User: The target is the archaeal tRNA(fMet)-specific endonuclease VapC.
Target sequence: MTQLIDTSVLIKRVKEKKPVEGKISVITLIEMLRGIPGSKRGKLKKTIEEGFTVVEITNDVILEYCELYDKLKEKGQIMNDADLLLAASAKASGIPLITSDNGFKRLENLGIKIIIEE
Starting binder: MKTLAEVVEEAGEKAEHLDPEERWEFKLGLLVNGGFADDPEAGLIDYLSDFIADPPATDDEEQREANRREIRELLRELREEVEARR

Co-folded model of the target and the binder:
Amino acid sequence: MTQLIDTSVLIKRVKEKKPVEGKISVITLIEMLRGIPGSKRGKLKKTIEEGFTVVEITNDVILEYCELYDKLKEKGQIMNDADLLLAASAKASGIPLITSDNGFKRLENLGIKIIIEE
Amino acid sequence: MKTLAEVVEEAGEKAEHLDPEERWEFKLGLLVNGGFADDPEAGLIDYLSDFIADPPATDDEEQREANRREIRELLRELREEVEARR
């Protein structure tokens, strides 16, 4: 099944030699590249792009981000921008977000399927 | 217990036989285990030891040449970087 996986799930699956297929957001791409020494970023970026579809920050993602921000602000449950953009990418793509962060559960009633992977 | 040099050599020979999807997964695993670990040497040794223990792959001559270029070079670079930090 097509799914959007976050950075921690991607890294854990790679280290455990589990299947890593799916989509990733631009946020995950940035976090992966930021987390590796600069001399290796070109190779990592090329390798990631060969095997994953990277969900871009399109107009739909931008609008979903703003809607999620407003709804969370009304509830006093604001999340940081990176997490909100990740969630907006999943919502705009119509696919589940796979994450190890239980904090994303606050989004389950906002039209995003959240799957927690330990 | 095998050293980093021993696992790199043995893994390099096995990696020459990977098909394209296996090659992609192996390259990703190398970059992650060599870049995101608190101890990159231990991470690479563990990853490569597990890879060596897996069943052998099957390939053709064109795949073997591509594997030598892409994987053996990456293995050598990662080993040299780890050893330079000692």

All structures and binding changes discussed here are computational predictions, not laboratory measurements.

With the starting binder as the reference, what do L74Q and E77I do?

Expert: The mutant ranks lower. In the binder's fourth helix, L74 grazes the target's K43 and E77 forms a salt bridge with it. Isoleucine cannot supply that charge, which may contribute, but the mutant's placement is too uncertain to reveal new contacts.

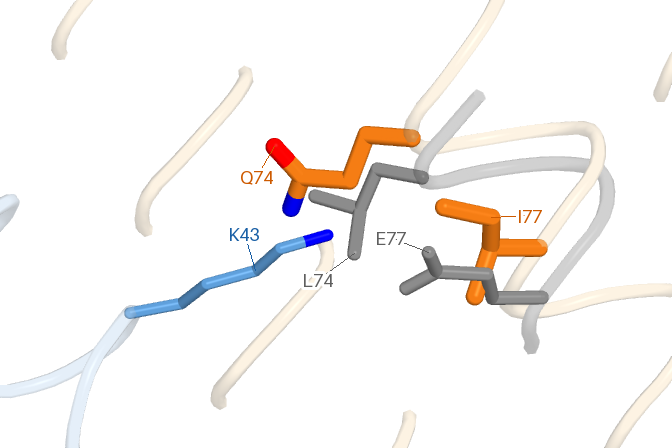
E77I and L74Q beside the target's K43, with old side chains gray, new ones orange and target residues blue. The close-ups each come from a single predicted structure, whose polar contacts are dashed; a bond that most other predictions lack is treated as absent in the text.

User: What about W24R, F36G and E77V?

Expert: Together they are computed to be unfavorable. In the binder's second helix, W24 lies against the target's V20, T47, G51 and F52, while F36 nestles among its I11, M32, G35, I36 and L44. Both aromatic rings disappear along with the binder's E77 charge. No reliable binding arrangement emerges, and any of these losses could be responsible.

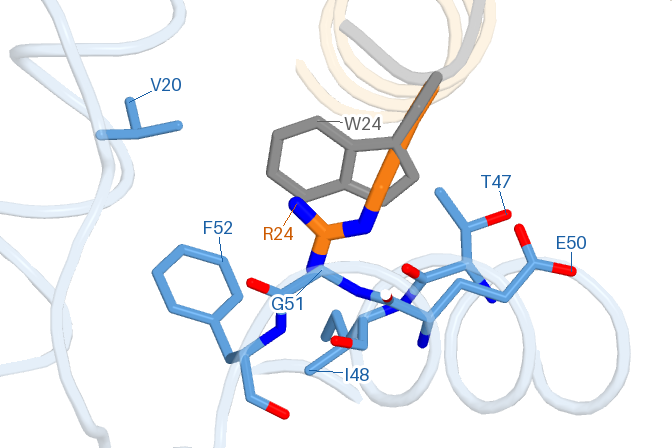
W24R overlaid on the earlier design's pose, near target residues V20, T47, G51 and F52.

User: And F36Q with E77V?

Expert: This pair also ranks below the reference and cannot be placed with confidence. Glutamine brings a polar amide to the largely nonpolar patch that the binder's F36 covers, plausibly a poor match. Valine also removes the salt bridge to the target's K43, so the effects cannot be separated.

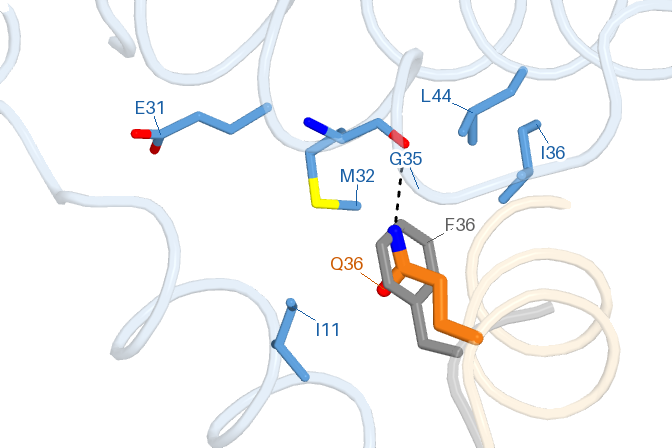
F36Q with the target's I11, M32, G35, I36 and L44.

User: How do W24N and F51M fare?

Expert: They lower the ranking, and the binding geometry becomes uncertain. The binder's W24 offers a broad ring and a hydrogen bond to the backbone of the target's T47. Asparagine can donate hydrogen bonds but has far less reach and surface. F51, in the binder's third helix, only brushes the target's K17, so I suspect the tryptophan matters more.

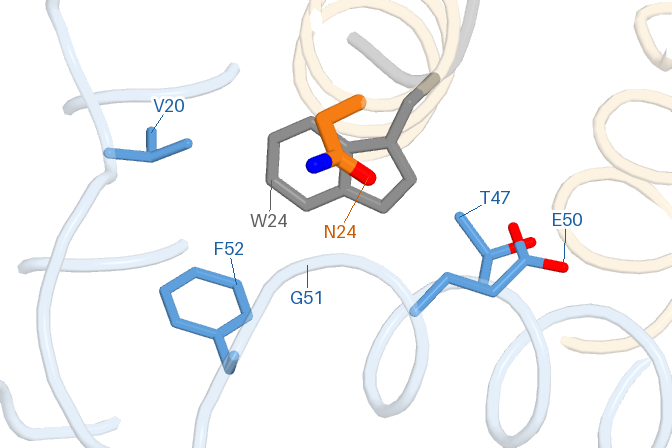
W24N superimposed on the earlier design's pose, with the target's V20, T47, G51 and F52.

User: What happens with W24V and K27N?

Expert: The prediction is unfavorable, with no dependable docking. Valine keeps binder position 24 hydrophobic, but it is small and has no side-chain hydrogen bond donor. A helical turn away, neutral asparagine gives up K27's salt bridge to the target's E50. Either change could loosen this end of the interface.

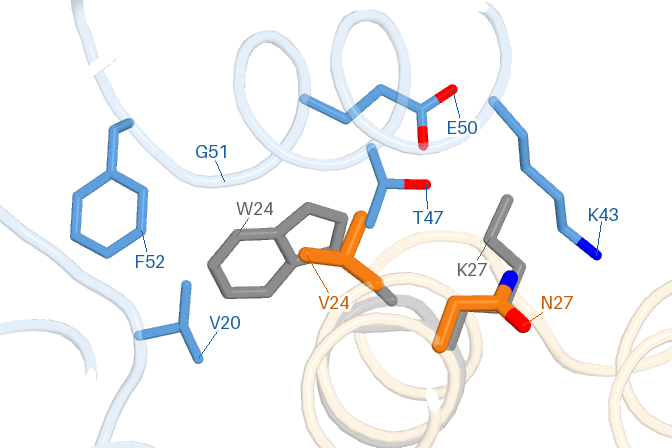
W24V and K27N near the target's V20, T47, E50 and F52.

User: What about Y47Q, E77K and R85Y?

Expert: That mutant ranks lower, and its position on the target is unresolved. The binder's Y47, in the third helix, rests against the target's K17, while its R85 has no consistent partner. E77K puts a positive charge where an acid pairs with the target's K43, so repulsion may add to the loss of the tyrosine ring.

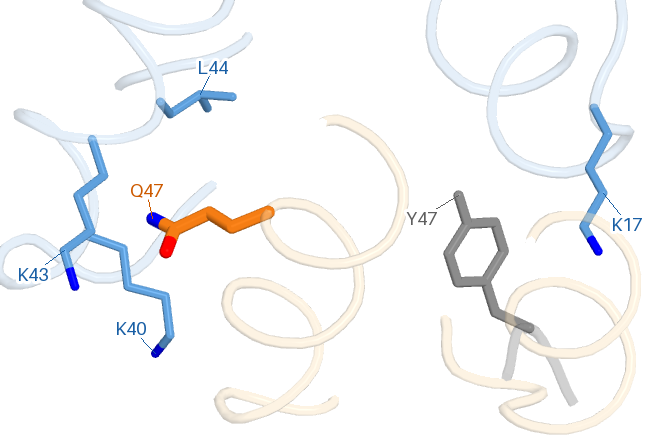
Y47Q laid onto the earlier design's pose, with the target's K17, K40, K43 and L44.

User: And L31I with E81L?

Expert: These edits are computed to be unfavorable. L31, in the binder's second helix, sits against the target's K43 and L44, and E81, in the fourth, pairs with the target's K40. Isoleucine branches closer to the backbone and may fit differently, while leucine cannot form a salt bridge. The modelled complex is too uncertain to show which matters.

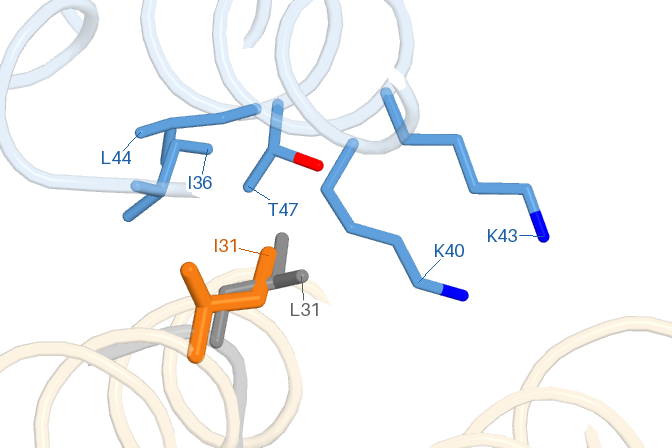
L31I among the target's I36, K40, K43, L44 and T47.

User: How does L31V with E77R compare?

Expert: It falls below the reference in the ranking, without a trustworthy placement. Both edits face the target's K43: valine shortens the side chain lying along it, and arginine replaces an attractive charge with a like one. That lysine may need both nonpolar cover and an acidic partner.

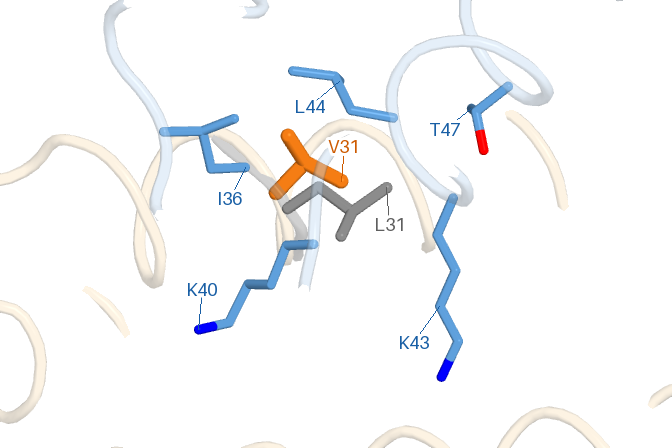
L31V overlaid on the earlier design's pose, near the target's K40, K43 and L44.

User: What do G34F and Q63D do?

Expert: The mutant ranks much higher and becomes the reference. G34, in the binder's second helix, has no side chain or lasting target contact, whereas phenylalanine reaches the target's P37 and K40. Binder position 63 stays out of contact, so the ring lying against proline and lysine carbons is the likelier cause, though it is not tested alone. The binder's F36 also gains a backbone hydrogen bond to the target's K15 while leaving L44, and its E81 gains a hydrogen bond to the target's S39.

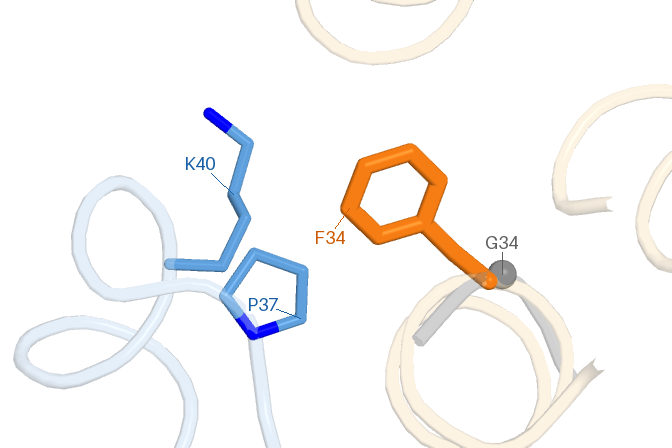
G34F beside the target's P37 and K40.

User: What about L31I, Y47K and E77Q?

Expert: The ranking drops sharply, and no convincing complex is predicted. In this reference, the binder's L31 touches the target's I36, K40, K43 and L44, a fit isoleucine may disturb. Y47K brings positive charge toward the target's K17, and E77Q keeps roughly the same shape but loses the charge that pairs with the target's K43. All are plausible contributors.

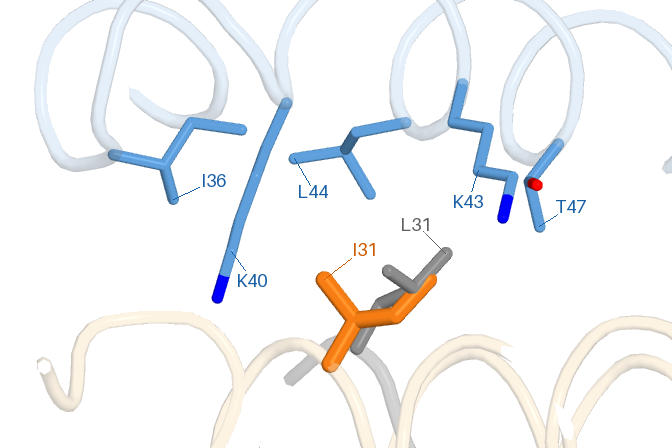
L31I with target residues I36, K40, K43, L44 and T47.

User: And E9D with L78I?

Expert: The ranking is essentially unchanged, so the reference stays. Position 9, in the binder's first helix, makes no regular target contact with either acid. In the fourth helix, I78 touches the target's K40 more lightly than leucine does, while the binder's L74 moves against that lysine, perhaps compensating.

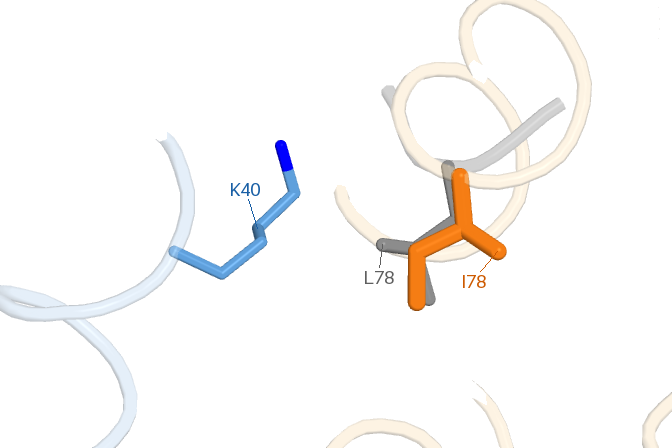
L78I next to the target's K40.

User: What happens with L28N and E77W?

Expert: They are computed to be strongly unfavorable. L28, in the binder's second helix, lies against the target's V14 and T47, where polar asparagine probably fits poorly. Tryptophan replaces the acid facing the target's K43 with a bulky neutral ring. With the mutant's geometry in doubt, neither edit can be singled out.

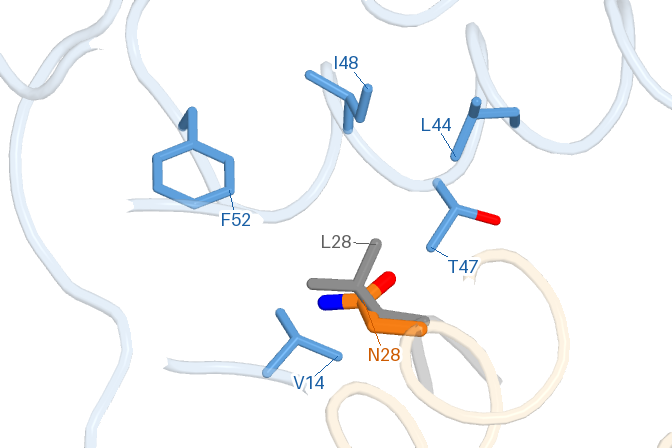
L28N superimposed on the earlier design's pose, near the target's V14, L44 and T47.

User: How do P20R, N33I and L78I fare?

Expert: This mutant ranks higher, and all three edits carry forward. In the binder's second helix, N33 only skims the target's K15, while isoleucine settles against it, presumably along its carbon chain. Binder position 20 remains out of contact, and I78 again cedes contact with the target's K40 to L74. Elsewhere, the binder's D54 gains a salt bridge to the target's K17, while V32 loses the target's K15 and F36 loses its I36. Since L78I with E9D makes no difference, N33I is an appealing explanation, but P20R could contribute.

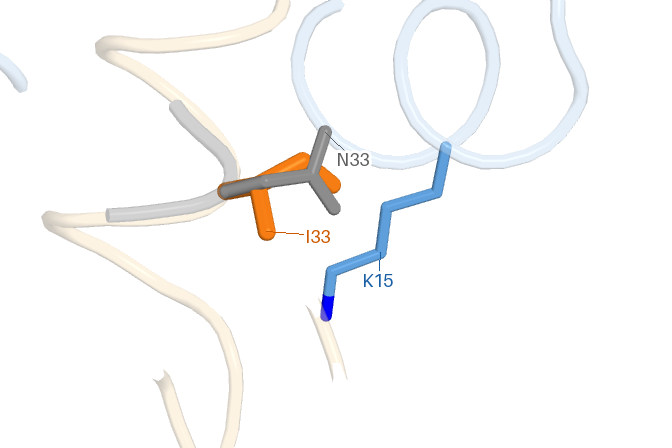
N33I beside the target's K15.

User: What about F36I with F51L?

Expert: It ranks far lower. The binder's F36 touches the target's I11, M32 and G35 and hydrogen-bonds through the backbone to K15, but isoleucine retains only I11. Binder position 51 brushes the target's K17 either way. Despite the binder's V32 reaching the target's M32, and some shuffling around the lysines, the lost ring looks like the main cost. Hydrophobicity alone seems insufficient here.

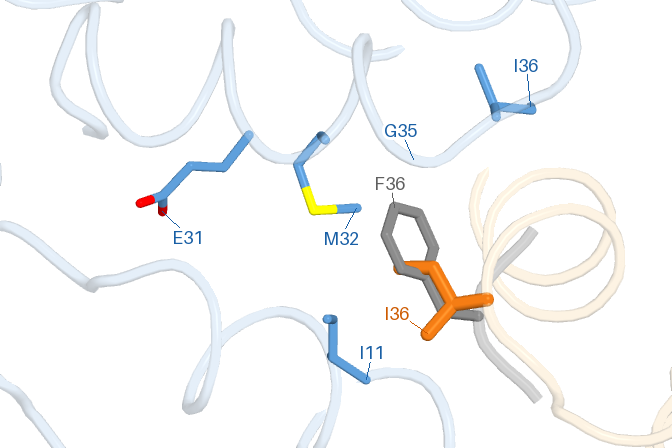
F36I with the target's I11, E31, M32, G35 and I36.

User: And L31F with D54N?

Expert: The pair is computed to be unfavorable. Phenylalanine at binder position 31 keeps the target's K43 and L44 but loses I36 and K40. The binder's L28 also slips off the target's T47, and its F34 and L74 off K40, suggesting that the ring disturbs the surrounding fit. D54N removes a binder loop's salt bridge to the target's K17, though the binder's D50 takes over that pairing.

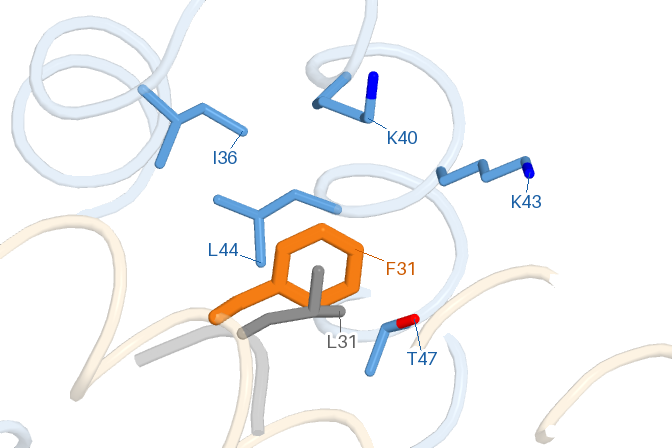
L31F near the target's I36, K40, K43, L44 and T47.

User: What do E21D and V82I do?

Expert: They raise the ranking, making this mutant the reference. Neither position, in the binder's second and fourth helices respectively, holds a target contact before or after. The salt bridge to the target's K17 passes from the binder's D54 to D50, but that also happens in lower-ranking mutants. The contacts do not explain this gain.

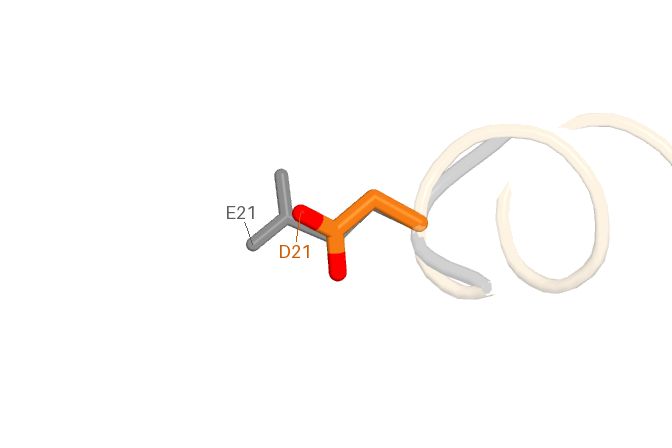
E21D, with no target residue close enough to be drawn.

User: How about K27S, L31V and E81Q?

Expert: The result is strongly unfavorable in the prediction, which cannot settle where the binder sits. Serine gives up the salt bridge to the target's E50, and valine shrinks a well-surrounded leucine. Glutamine could still hydrogen-bond to the target's S39, as the binder's E81 does, but cannot form its salt bridge to K40. The losses may add up.

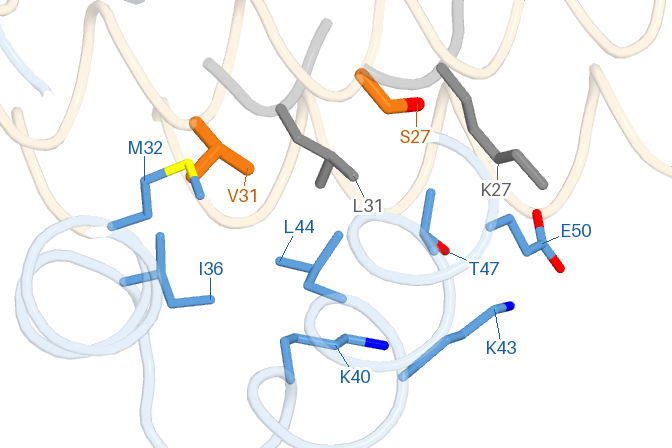
L31V and K27S near the target's I36, K40, K43, L44 and E50.

User: And L31F with E77I?

Expert: This mutant ranks much lower. The binder's E77 now forms salt bridges with the target's K40 and K43, while isoleucine merely leans against K40. The binder's F31 retains the target's I36, K43 and L44 but loses K40. Contacts also disappear from binder L28 to target T47, binder Y47 to target K17, and binder L74 to target K40. The drop exceeds that for L31F with D54N, hinting that E77's charge matters, although the references differ.

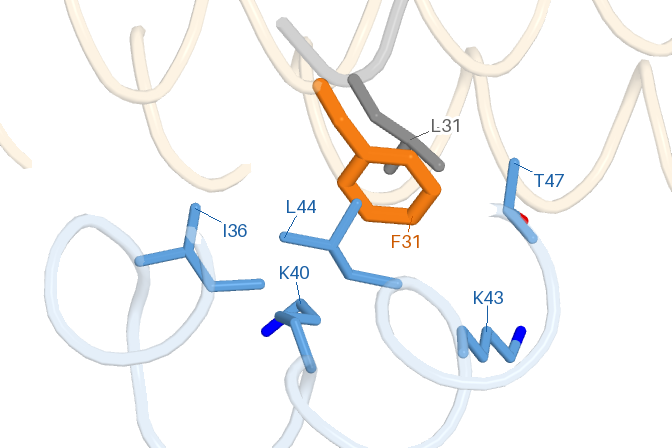
L31F among target residues I36, K40, K43, L44 and T47.

User: What about K27E and E81F?

Expert: They are computed to be very unfavorable. The binder's E27 finds a salt bridge to the target's K43 in place of the lysine's bridge to E50. Its F81 reaches the target's P37 but gives up the polar bonds to S39 and K40, and its L31 loses K40 too. The new contacts apparently do not make up for the original pairings.

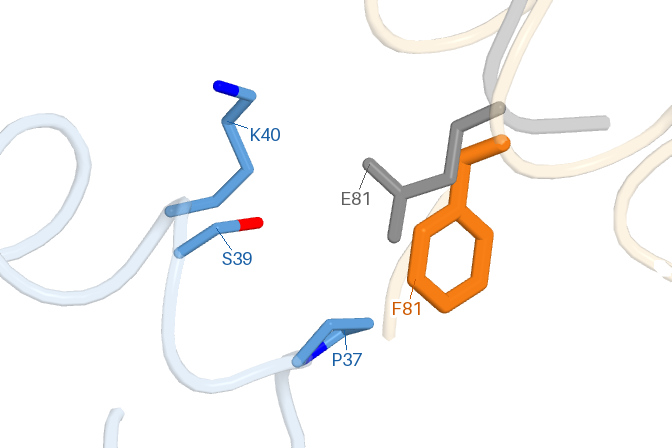
E81F with the target's P37, S39 and K40.

User: Which design ranks highest overall?

Expert: The reference reached with E21D and V82I, which also carries P20R, N33I, G34F, Q63D and L78I. It ranks far above the start, and its interface is predicted with confidence.

Final sequence: MKTLAEVVEEAGEKAEHLDRDERWEFKLGLLVIFGFADDPEAGLIDYLSDFIADPPATDDEEDREANRREIRELLREIREEIEARR

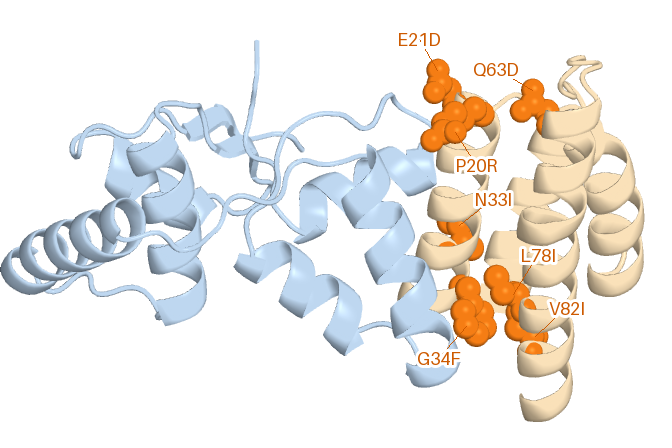
The final complex, with the target pale blue, the binder pale orange and side chains that differ from the start as orange spheres.

User: What does this target want from a binder?

Expert: The predictions favor a largely hydrophobic face on the binder's second helix. It needs large aromatics: W24 at the target's T47, G51 and F52, F34 at its P37 and K40, and F36 at its I11, M32 and G35. Between them belong aliphatic side chains: L28 against the target's V14 and T47, L31 against its I36, K40, K43 and L44, and V32 against its I11 and V14.

Around that face, they favor complementary charges: binder K27 for the target's E50, D50 for its K17, and E77 and E81 for its K40 and K43, with E81 also bonding to S39. The target's lysines take nonpolar cover as well, from binder Y47 at K17 and L74 at K40.

The predictions argue against shrinking the aromatics, putting polar residues on the hydrophobic face, reshaping L31, and neutralizing or reversing the charges at binder positions 27, 77 and 81. Because every mutant combines edits, these preferences are inferences from patterns, and all remain untested in the laboratory.